Mutating a nanobody against elongation factor 1-beta

A phenylalanine on a loop was the most distinctive residue of the site on this target, elongation factor 1-beta from a Thermoprotei archaeon. The binder was a nanobody. All structures and outcomes here were computer predictions of binding, and none was measured.

Target sequence: MSGGRVLVVVKVYPESPEVSIEDLIERIKSVLPQNISLEKSEIEEIGFGIKILRAYIVMPEEYEGGTSDIENKLLSTEGVSQIEIEYVTRLPS

Starting nanobody: QVQLQESGGGLVQAGDSLRLSCAASGRLPSDKLVGWFRQAPGKEREFVAASYKPNLYADSVKGRFTISRNNAKNTVYLQMNSLKPEDTAVYYCVAQDRVYDDDIGGYIKTYYWGQGTQVTVSS

A model of the two together, with the target as the first chain:
């Protein structure tokens, strides 16, 4: 069935505390393909004035390249230092 | 409850390297944020580096400074390479802890600071 969807929850670590999380959100939206969406964004304040982004990304289950493609796109985004996939789950359809 | 003591500061010339150490009197929890701040004369205290996952750096020091920790020795290090006169400051070690707050019935983030070590970089 071509209607299956997957939720990928990713922690996105900025290159430095000077990087605006709002700018990161916009940059991430711009590198994601049309069939992949950033559905939700949470900001986690870890201390020392440092914020990290928790991104809720929804993609088709049969997306070519899978989560590896999304990881590469996120890692190549300006201002991103590292990403960490927290979990991946299949959404009800 | 954790006491932090910095060492390794001194007077050096531009381009030199220096390694700061921060020894803790108690156990540094591996899941707690530990890092370095600095304060130059007449300026506000600013973030330098944090040991977290991944390690995080201020733009001004990225590529020149490296933070590391030795959990067996309860020690955090700041390796400072290619030092510049603008790196002149008092450097403070800081550790985050979680302390139970009776008023809210939960844990809050609190911070322990060292007394600082002077780094002076001459041109």
């Amino acid at each position: 069935m071509s209607g299956g969807r997957v939720l990928v929850v990713v922690k996105v670590y900025p290159e430095s505390p000077e990087v605006s999380i709002e700018d990161l959100i916009e940059r991430i939206k711009s590198v994601l393909p049309q069939n992949i969406s950033l559905e939700k964004s949470e900001i986690e304040e870890i201390g020392f004035g440092i914020k990290i982004l928790r991104a809720y990304i929804v993609m088709p289950e049969e997306y070519e390249g899978g989560t590896s493609d999304i990881e590469n796109k996120l890692l190549s985004t300006e201002g991103v230092s590292q990403i960490e996939i927290e979990y991946v789950t299949r959404l009800p359809s | 409850q954790v006491q932090l003591q910095e060492s390794g500061g001194g007077l050096v010339q531009a381009g030199d390297s220096l390694r700061l150490s921060c020894a803790a009197s108690g156990r540094l929890p591996s899941d707690k944020l530990v890092g370095w701040f600095r304060q130059a004369p007449g300026k506000e205290r600013e973030f330098v580096a944090a040991s977290y996952k991944p390690n995080l750096y201020a733009d001004s020091v990225k590529g020149r400074f490296t933070i590391s920790r030795n959990n067996a020795k309860n020690t955090v290090y700041l390796q400072m390479n290619s030092l510049k006169p603008e790196d002149t400051a008092v450097y403070y070690c800081v550790a985050q802890d979680r302390v139970y707050d009776d008023d809210i019935g939960g844990y809050i983030k609190t911070y322990y600071w060292g007394q600082g070590t002077q780094v002076t970089v001459s041109s």

With each chain numbered sequentially, that phenylalanine was target Phe48, surrounded by binder Leu33, Phe37, Phe47, Ala50, Val94 and Tyr111. The binder's CDR2 region also reached target Tyr13, Glu84 and the acidic loop from Glu15 to Glu18. Every mutation was in the binder, and each candidate was built on the current lead, the best design so far.

The first candidate was Gly35→Leu + Ala58→His + Tyr111→Gln. Tyr111 had rested on target Phe48, Gly35 had grazed it, and Ala58 had brushed target Ser16 and Glu18. Introducing these mutations sharply lowered predicted affinity. The model found no reliable placement for the binder, so no contacts could explain the loss.

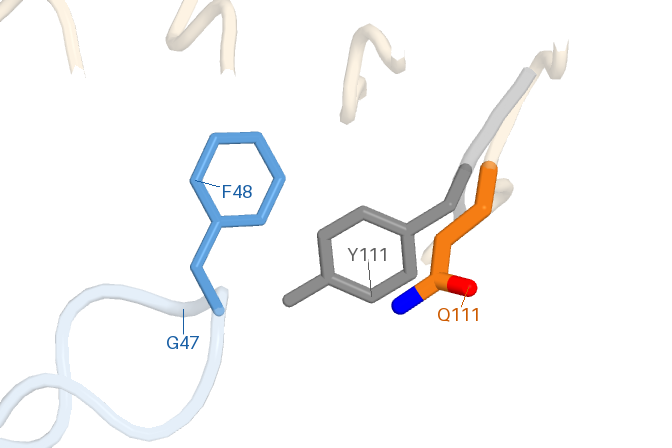
Tyr111→Gln overlaid on the earlier pose near target Gly47 and Phe48, with the old side chain gray, the new one orange and target residues blue. Only one of the repeated predictions is pictured each time, with dashes for its possible hydrogen bonds; the text follows the consensus of the predictions, so the two can differ.

Leu33→Glu + Tyr52→Asn + Tyr57→Gln came next. Leu33 had covered target Gly47 and Phe48, Tyr52 had met target Tyr13 and Ile46, and Tyr57 had skimmed the acidic loop. Against the current lead, the prediction was far worse. No dependable pose emerged; polar side chains may have been poor partners for these largely nonpolar surfaces.

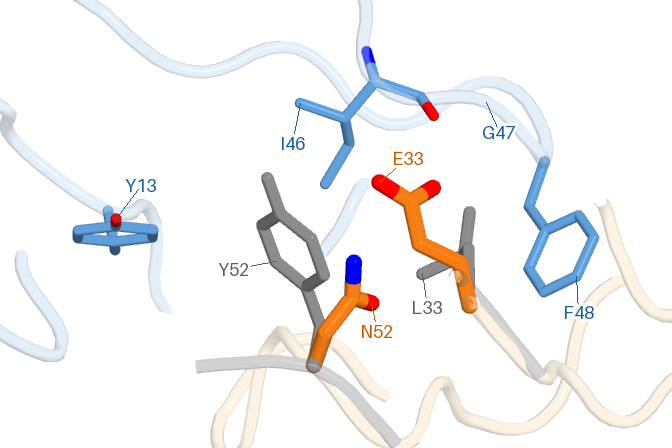
Leu33→Glu + Tyr52→Asn overlaid on the earlier pose, with target Tyr13, Ile46, Gly47 and Phe48.

Pro54→Leu + Tyr111→Trp changed a proline lying against target Tyr13 and Gln82, and the tyrosine on target Phe48. This variant, set against the current lead, was a much weaker predicted binder. It could not be placed with confidence, perhaps because one of the larger side chains lacked room.

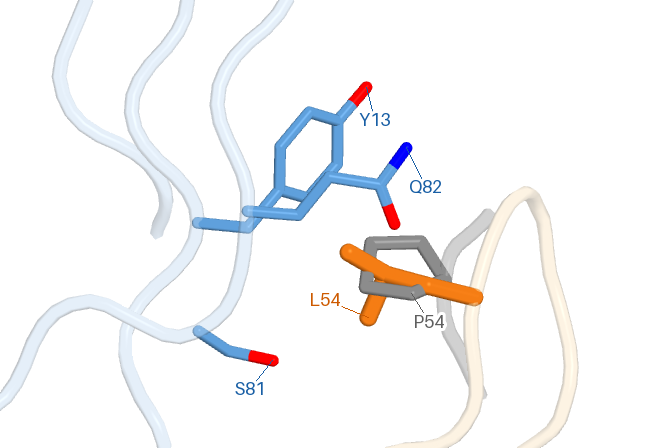
Pro54→Leu with target Tyr13, Ser81 and Gln82.

Leu56→Ile + Tyr57→Phe + Tyr111→Glu altered residues that had touched target Ile50, the edge of the acidic loop and target Phe48, respectively. Introducing them raised predicted affinity, and the candidate became the current lead. Ile56 kept target Ile50 and added Pro17, while Glu111 still lay against target Phe48. The wider nonpolar contact may have outweighed a lost hydrogen bond from binder Gln96 to the target's Ile46 backbone, though no mutation was tested alone.

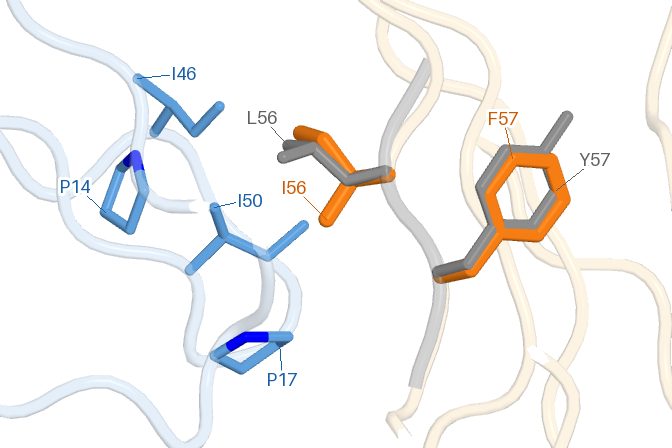
Leu56→Ile + Tyr57→Phe with target Pro14, Pro17, Ile46 and Ile50.

Leu33→Gly + Tyr52→Ala + Ile56→Tyr replaced the side chains on target Gly47 and Phe48, on Tyr13 and Ile46, and on Pro17 and Ile50. Compared with the current lead, computed binding was far worse. The pose was uncertain, but trimming two nonpolar side chains and enlarging another plausibly spoiled the fit.

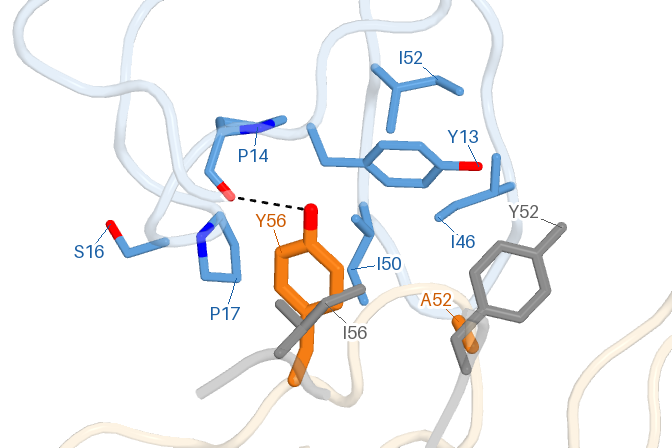
Ile56→Tyr + Tyr52→Ala with target Tyr13, Pro17, Ile46 and Ile50.

Pro54→Ala was tried alone, at the CDR2 position facing target Tyr13 and Gln82. The variant was a stronger predicted binder and became the current lead. Alanine kept both contacts. Nearby, the binder's Asn55 backbone gained a hydrogen bond to target Ser81, Phe57 bonded backbone to backbone with target Glu15, and Ile56 reached target Ser16, although Lys109 lost its bond to the target's Glu45 backbone. Proline's ring restricts the main chain, so removing it probably let CDR2 settle more closely.

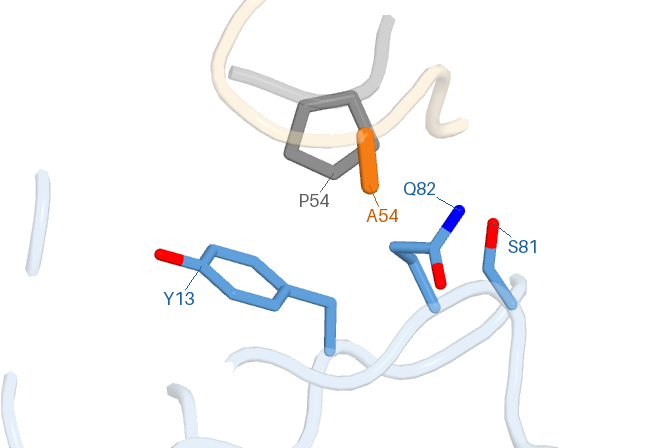
Pro54→Ala with target Tyr13, Ser81 and Gln82.

Phe57→Leu + Ala58→Asp + Lys109→Ile followed. The Phe57 backbone had bonded to target Glu15 and Ser16, Ala58 had brushed target Ser16 and Glu18, and Lys109 had grazed target Glu45 and Ile46. Introducing the mutations lowered predicted affinity. Leu57 kept only the Glu15 bond, Ile109 made no lasting contact, and Asp58 sat near target Glu18, where like charges probably repelled.

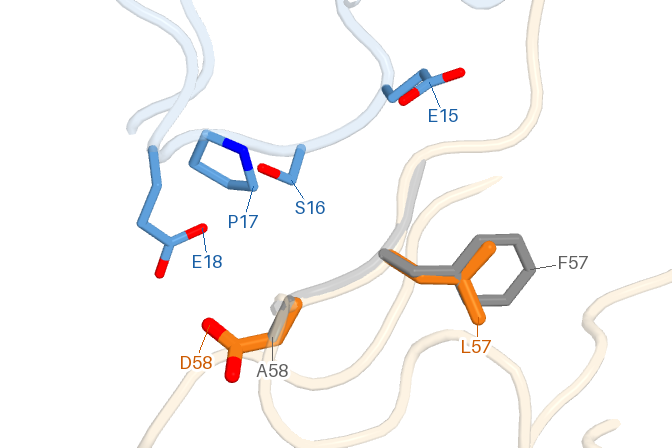
Phe57→Leu + Ala58→Asp with target Glu15, Ser16, Pro17 and Glu18.

Ala54→Met + Phe57→Ser + Val94→Arg changed the residues on target Tyr13 and Gln82, on the acidic loop, and on target Phe48. Relative to the current lead, the prediction was far worse. Met54 additionally reached target Glu84, but Ser57 lost the backbone bonds and binder Tyr52 and Lys53 slipped off target Tyr13. Arg94 still met target Phe48, possibly at the cost of burying a charge.

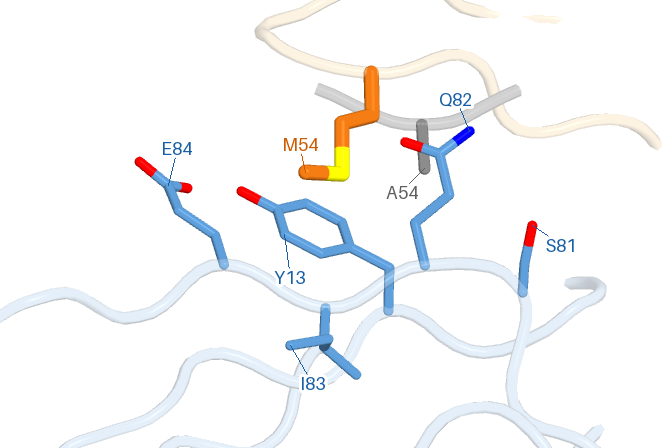
Ala54→Met with target Tyr13, Gln82 and Glu84.

In Ala50→Tyr + Lys53→Ser + Asn55→Ser, the old residues had supplied contact with target Phe48, a salt bridge to target Glu84 and a backbone bond to target Ser81. This variant was a much weaker modelled binder than the current lead. Ser53 hydrogen-bonded to target Tyr13 and Glu84, Ser55 lost the Ser81 bond, and the pose shifted, with Tyr50 meeting target Ile46 and Ile50 instead of Phe48. Tyrosine may have been too large for the pocket.

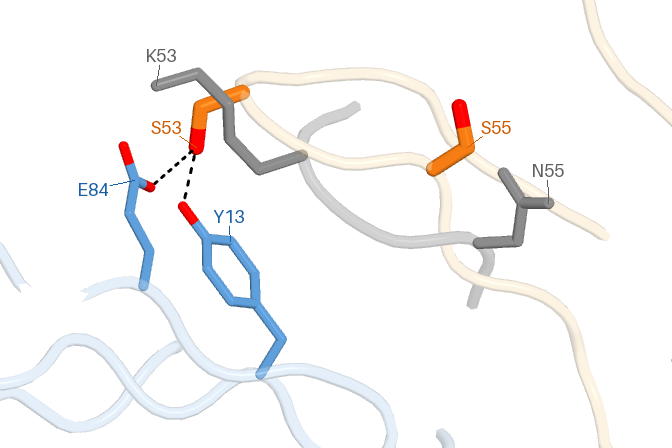
Lys53→Ser + Asn55→Ser with target Tyr13 and Glu84.

Asn55→Leu + Gly106→Ser involved the residue whose backbone bonded to target Ser81 and a CDR3 glycine without stable target contact. Introducing the pair raised predicted affinity, and both were carried into the current lead. Leu55 kept the backbone bond, Ser106 stayed uninvolved, and binder Lys109 regained its bond to target Glu45. Contacts at the mutated positions did not explain the gain.

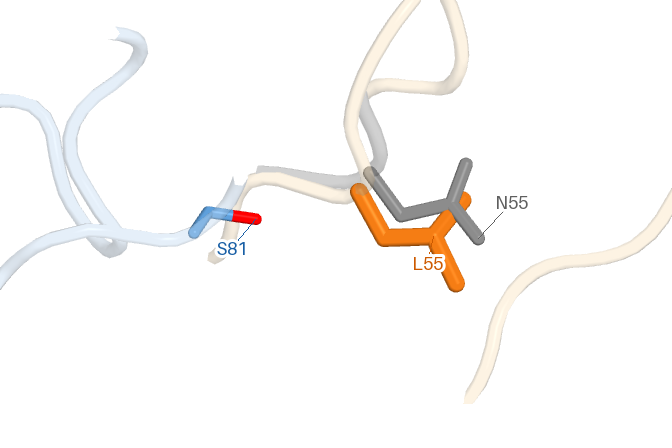
Asn55→Leu with target Ser81.

Leu33→Val + Asp59→Asn changed the leucine over target Gly47 and Phe48, and an aspartate that hydrogen-bonded to target Ser16 and, through its backbone, to the like-charged Glu18. Against the current lead, computed binding was far worse. Asn59 bonded to both without the charge conflict, but Val33 traded target Gly47 for Ile46, and binder Phe47 and Ala50 lost target Phe48. Disturbing that pocket probably cost more than any charge relief returned.

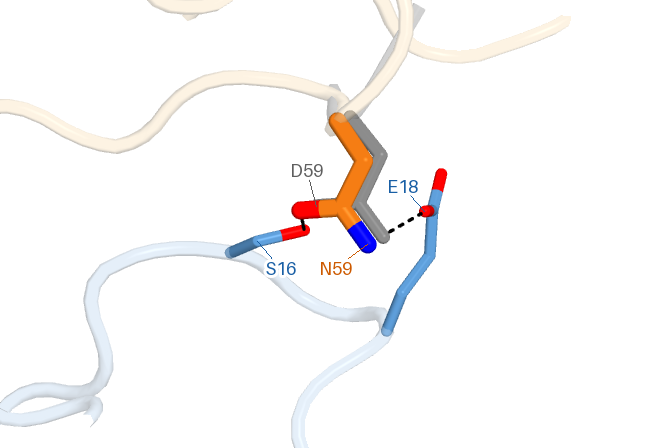
Asp59→Asn with target Ser16 and Glu18.

Ala54→Leu + Val94→Ile enlarged the residues touching target Tyr13 and Phe48, respectively. Set against the current lead, the variant was a far weaker predicted binder. Both contacts survived and Leu54 added target Gln82, but binder Lys53 left target Tyr13 and Leu55 lost its bond to target Ser81. As with methionine, bulk at position 54 may have displaced its neighbors.

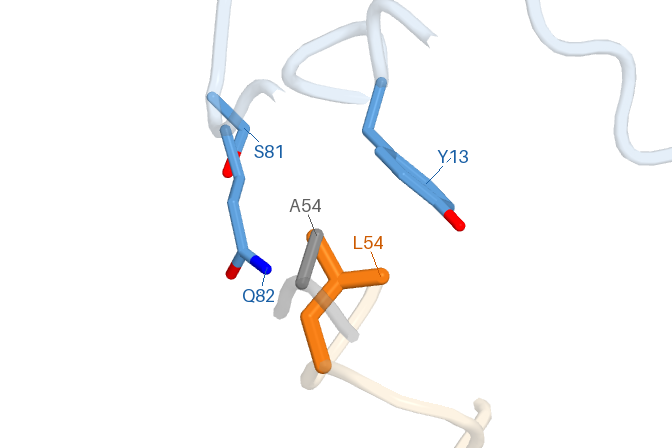
Ala54→Leu with target Tyr13, Ser81 and Gln82.

Tyr52→Ala + Lys53→Asn + Ile56→Leu lay wholly in CDR2. Tyr52 had touched target Tyr13 and Ile46, Lys53 target Tyr13 and Glu84, and Ile56 target Ser16, Pro17 and Ile50. Introducing the mutations greatly lowered predicted affinity. Ala52 had no lasting contact, Asn53 replaced the salt bridge with hydrogen bonds, and Leu56 lay on target Pro14 and Ile50. Losing the ring and the charge likely contributed.

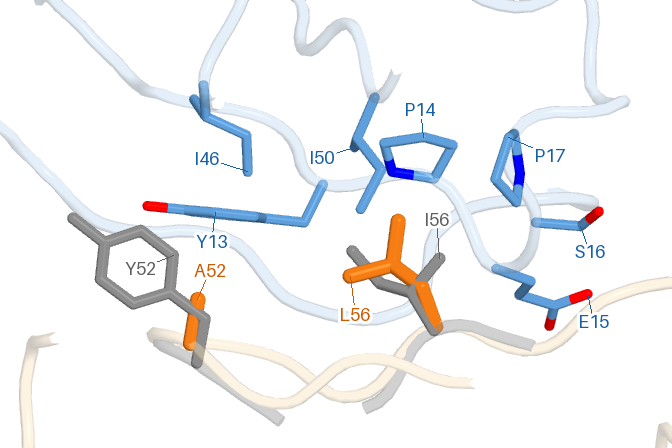
Ile56→Leu + Tyr52→Ala with target Tyr13, Pro14, Pro17, Ile46 and Ile50.

Leu33→Gln + Tyr52→Phe + Leu55→Ile altered the partners of target Gly47 and Phe48, of Tyr13 and Ile46, and of Ser81. Compared with the current lead, the prediction was far worse. Gln33 kept only target Phe48, Ile55 lost the backbone bond, and Phe52 left target Tyr13 to lie along Ile46, Gly47, Phe48 and Ile50. Binder Phe47 lost target Phe48, suggesting an unfavorably rearranged pocket.

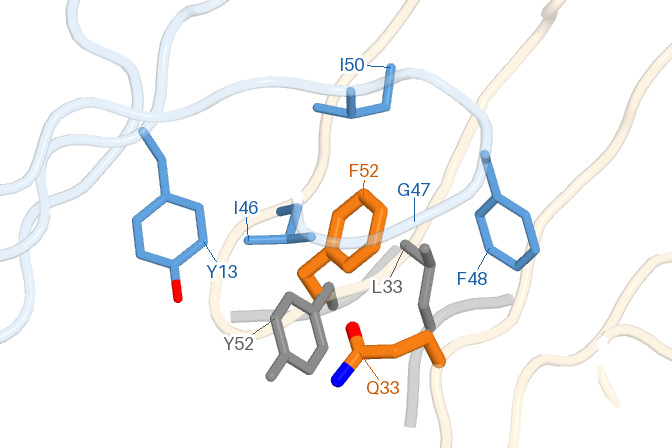
Tyr52→Phe + Leu33→Gln with target Tyr13, Ile46, Gly47, Phe48 and Ile50.

Lys53→Trp + Ala58→Asn replaced the lysine that lay on target Tyr13 and paired with Glu84, and the alanine bordering target Ser16 and Glu18. The variant was predicted to bind much more weakly than the current lead. Trp53 touched both of the lysine's partners but offered no positive charge, while Asn58 stayed peripheral. The missing salt bridge was the likeliest cause.

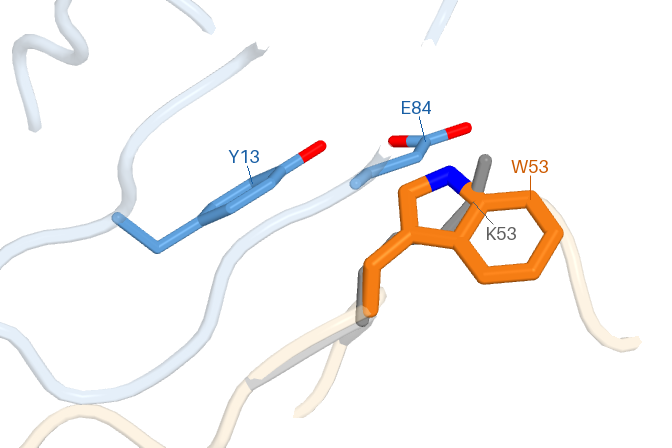
Lys53→Trp with target Tyr13 and Glu84.

Tyr52→His + Lys53→Asn + Leu55→Arg revisited the ring on target Tyr13 and Ile46, the bridge to target Glu84 and the backbone bond to target Ser81. Introducing these mutations lowered modelled affinity. Arg55 kept the bond, and Asn53 hydrogen-bonded to target Tyr13 and Glu84, but His52 only grazed its partners. Hydrogen bonds apparently could not make up for looser packing and a lost charge pair.

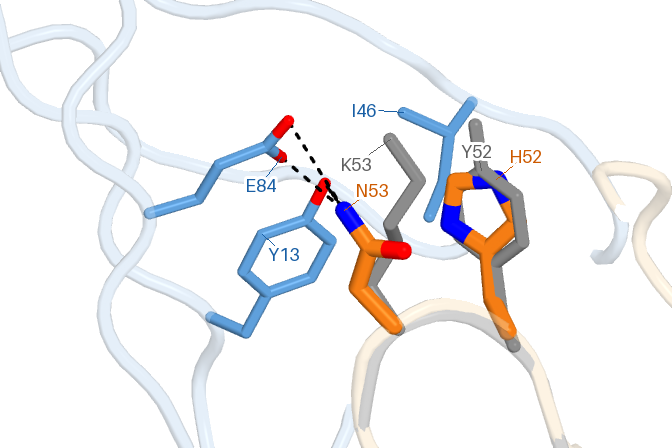
Lys53→Asn + Tyr52→His with target Tyr13, Ile46 and Glu84.

Ile56→Glu + Glu111→Ile swapped the residue on target Ser16, Pro17 and Ile50 with one on target Phe48. Against the current lead, computed binding was far worse. Glu56 only brushed target Glu15 and Ser81, and Ile111 held no stable contact. A carboxylate probably suited neither the nonpolar patch facing position 56 nor the acidic loop beside it.

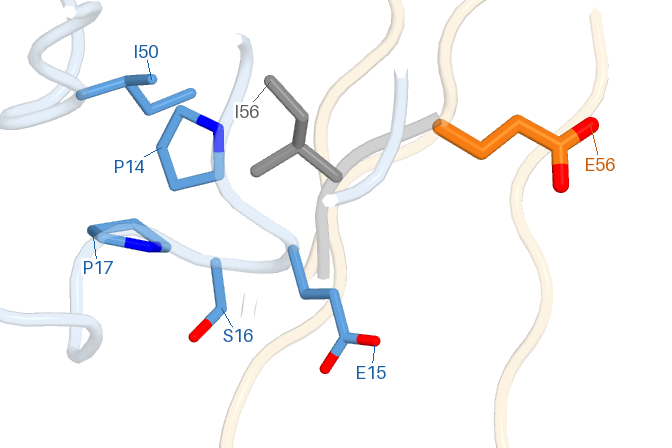
Ile56→Glu with target Pro14, Glu15, Ser16, Pro17 and Ile50.

Asp97→Glu lengthened a CDR3 residue with no persistent target contact. The variant was an equivalent predicted binder, and the current lead was kept. Glu97 made no regular contact either, which probably explained why this charge-preserving change mattered little.

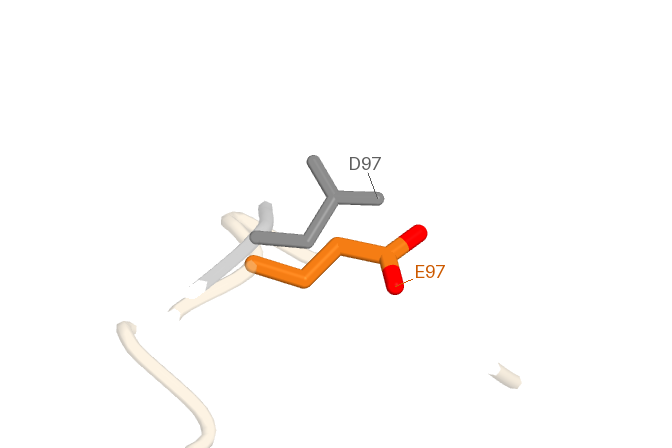
Asp97→Glu, with no target residue near enough to draw.

Gly35→Leu, on its own, added a side chain where glycine had only grazed target Phe48. Introducing it sharply lowered predicted affinity. Leu35 pressed against that ring, but binder Phe47 and Ala50 lost it, and Ile56 lost target Ile50. The leucine seemed to fill space the ring needed, so its new contact came at the expense of established ones.

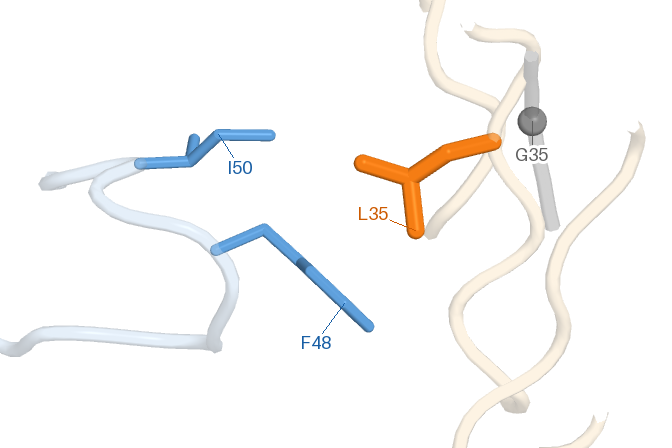
Gly35→Leu with target Phe48 and Ile50.

The best design overall carried Pro54→Ala + Asn55→Leu + Leu56→Ile + Tyr57→Phe + Gly106→Ser + Tyr111→Glu. It was predicted to bind far better than the starting nanobody, with a confidently modelled interface.

Final nanobody: QVQLQESGGGLVQAGDSLRLSCAASGRLPSDKLVGWFRQAPGKEREFVAASYKALIFADSVKGRFTISRNNAKNTVYLQMNSLKPEDTAVYYCVAQDRVYDDDIGSYIKTEYWGQGTQVTVSS

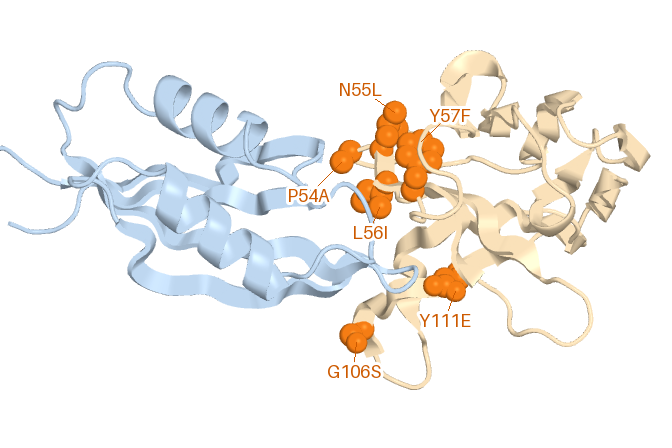
The final complex, with the target pale blue, the binder pale orange and side chains that differ from the start as orange spheres.

The predictions favored a nonpolar pocket for target Phe48, lined by binder Leu33, Phe37, Phe47, Ala50 and Val94, with Gly35 leaving room. Position 111 did not need to be aromatic. In CDR2 they favored tyrosine at 52 against target Tyr13 and Ile46, positive lysine at 53 for target Glu84, small alanine at 54, and isoleucine at 56 against target Pro17 and Ile50. Binder positions 55 and 57 bonded through their backbones, while Asp59 and Lys62 held the target's acidic loop.

They disfavored bulk at binder positions 35, 50 and 54, replacing Leu33, Tyr52 or Lys53, and new negative charge at 56 or 58. Of these preferences, only glycine over leucine at 35 and alanine over proline at 54 were isolated by single mutations; the rest were inferred from combinations and modelled contacts.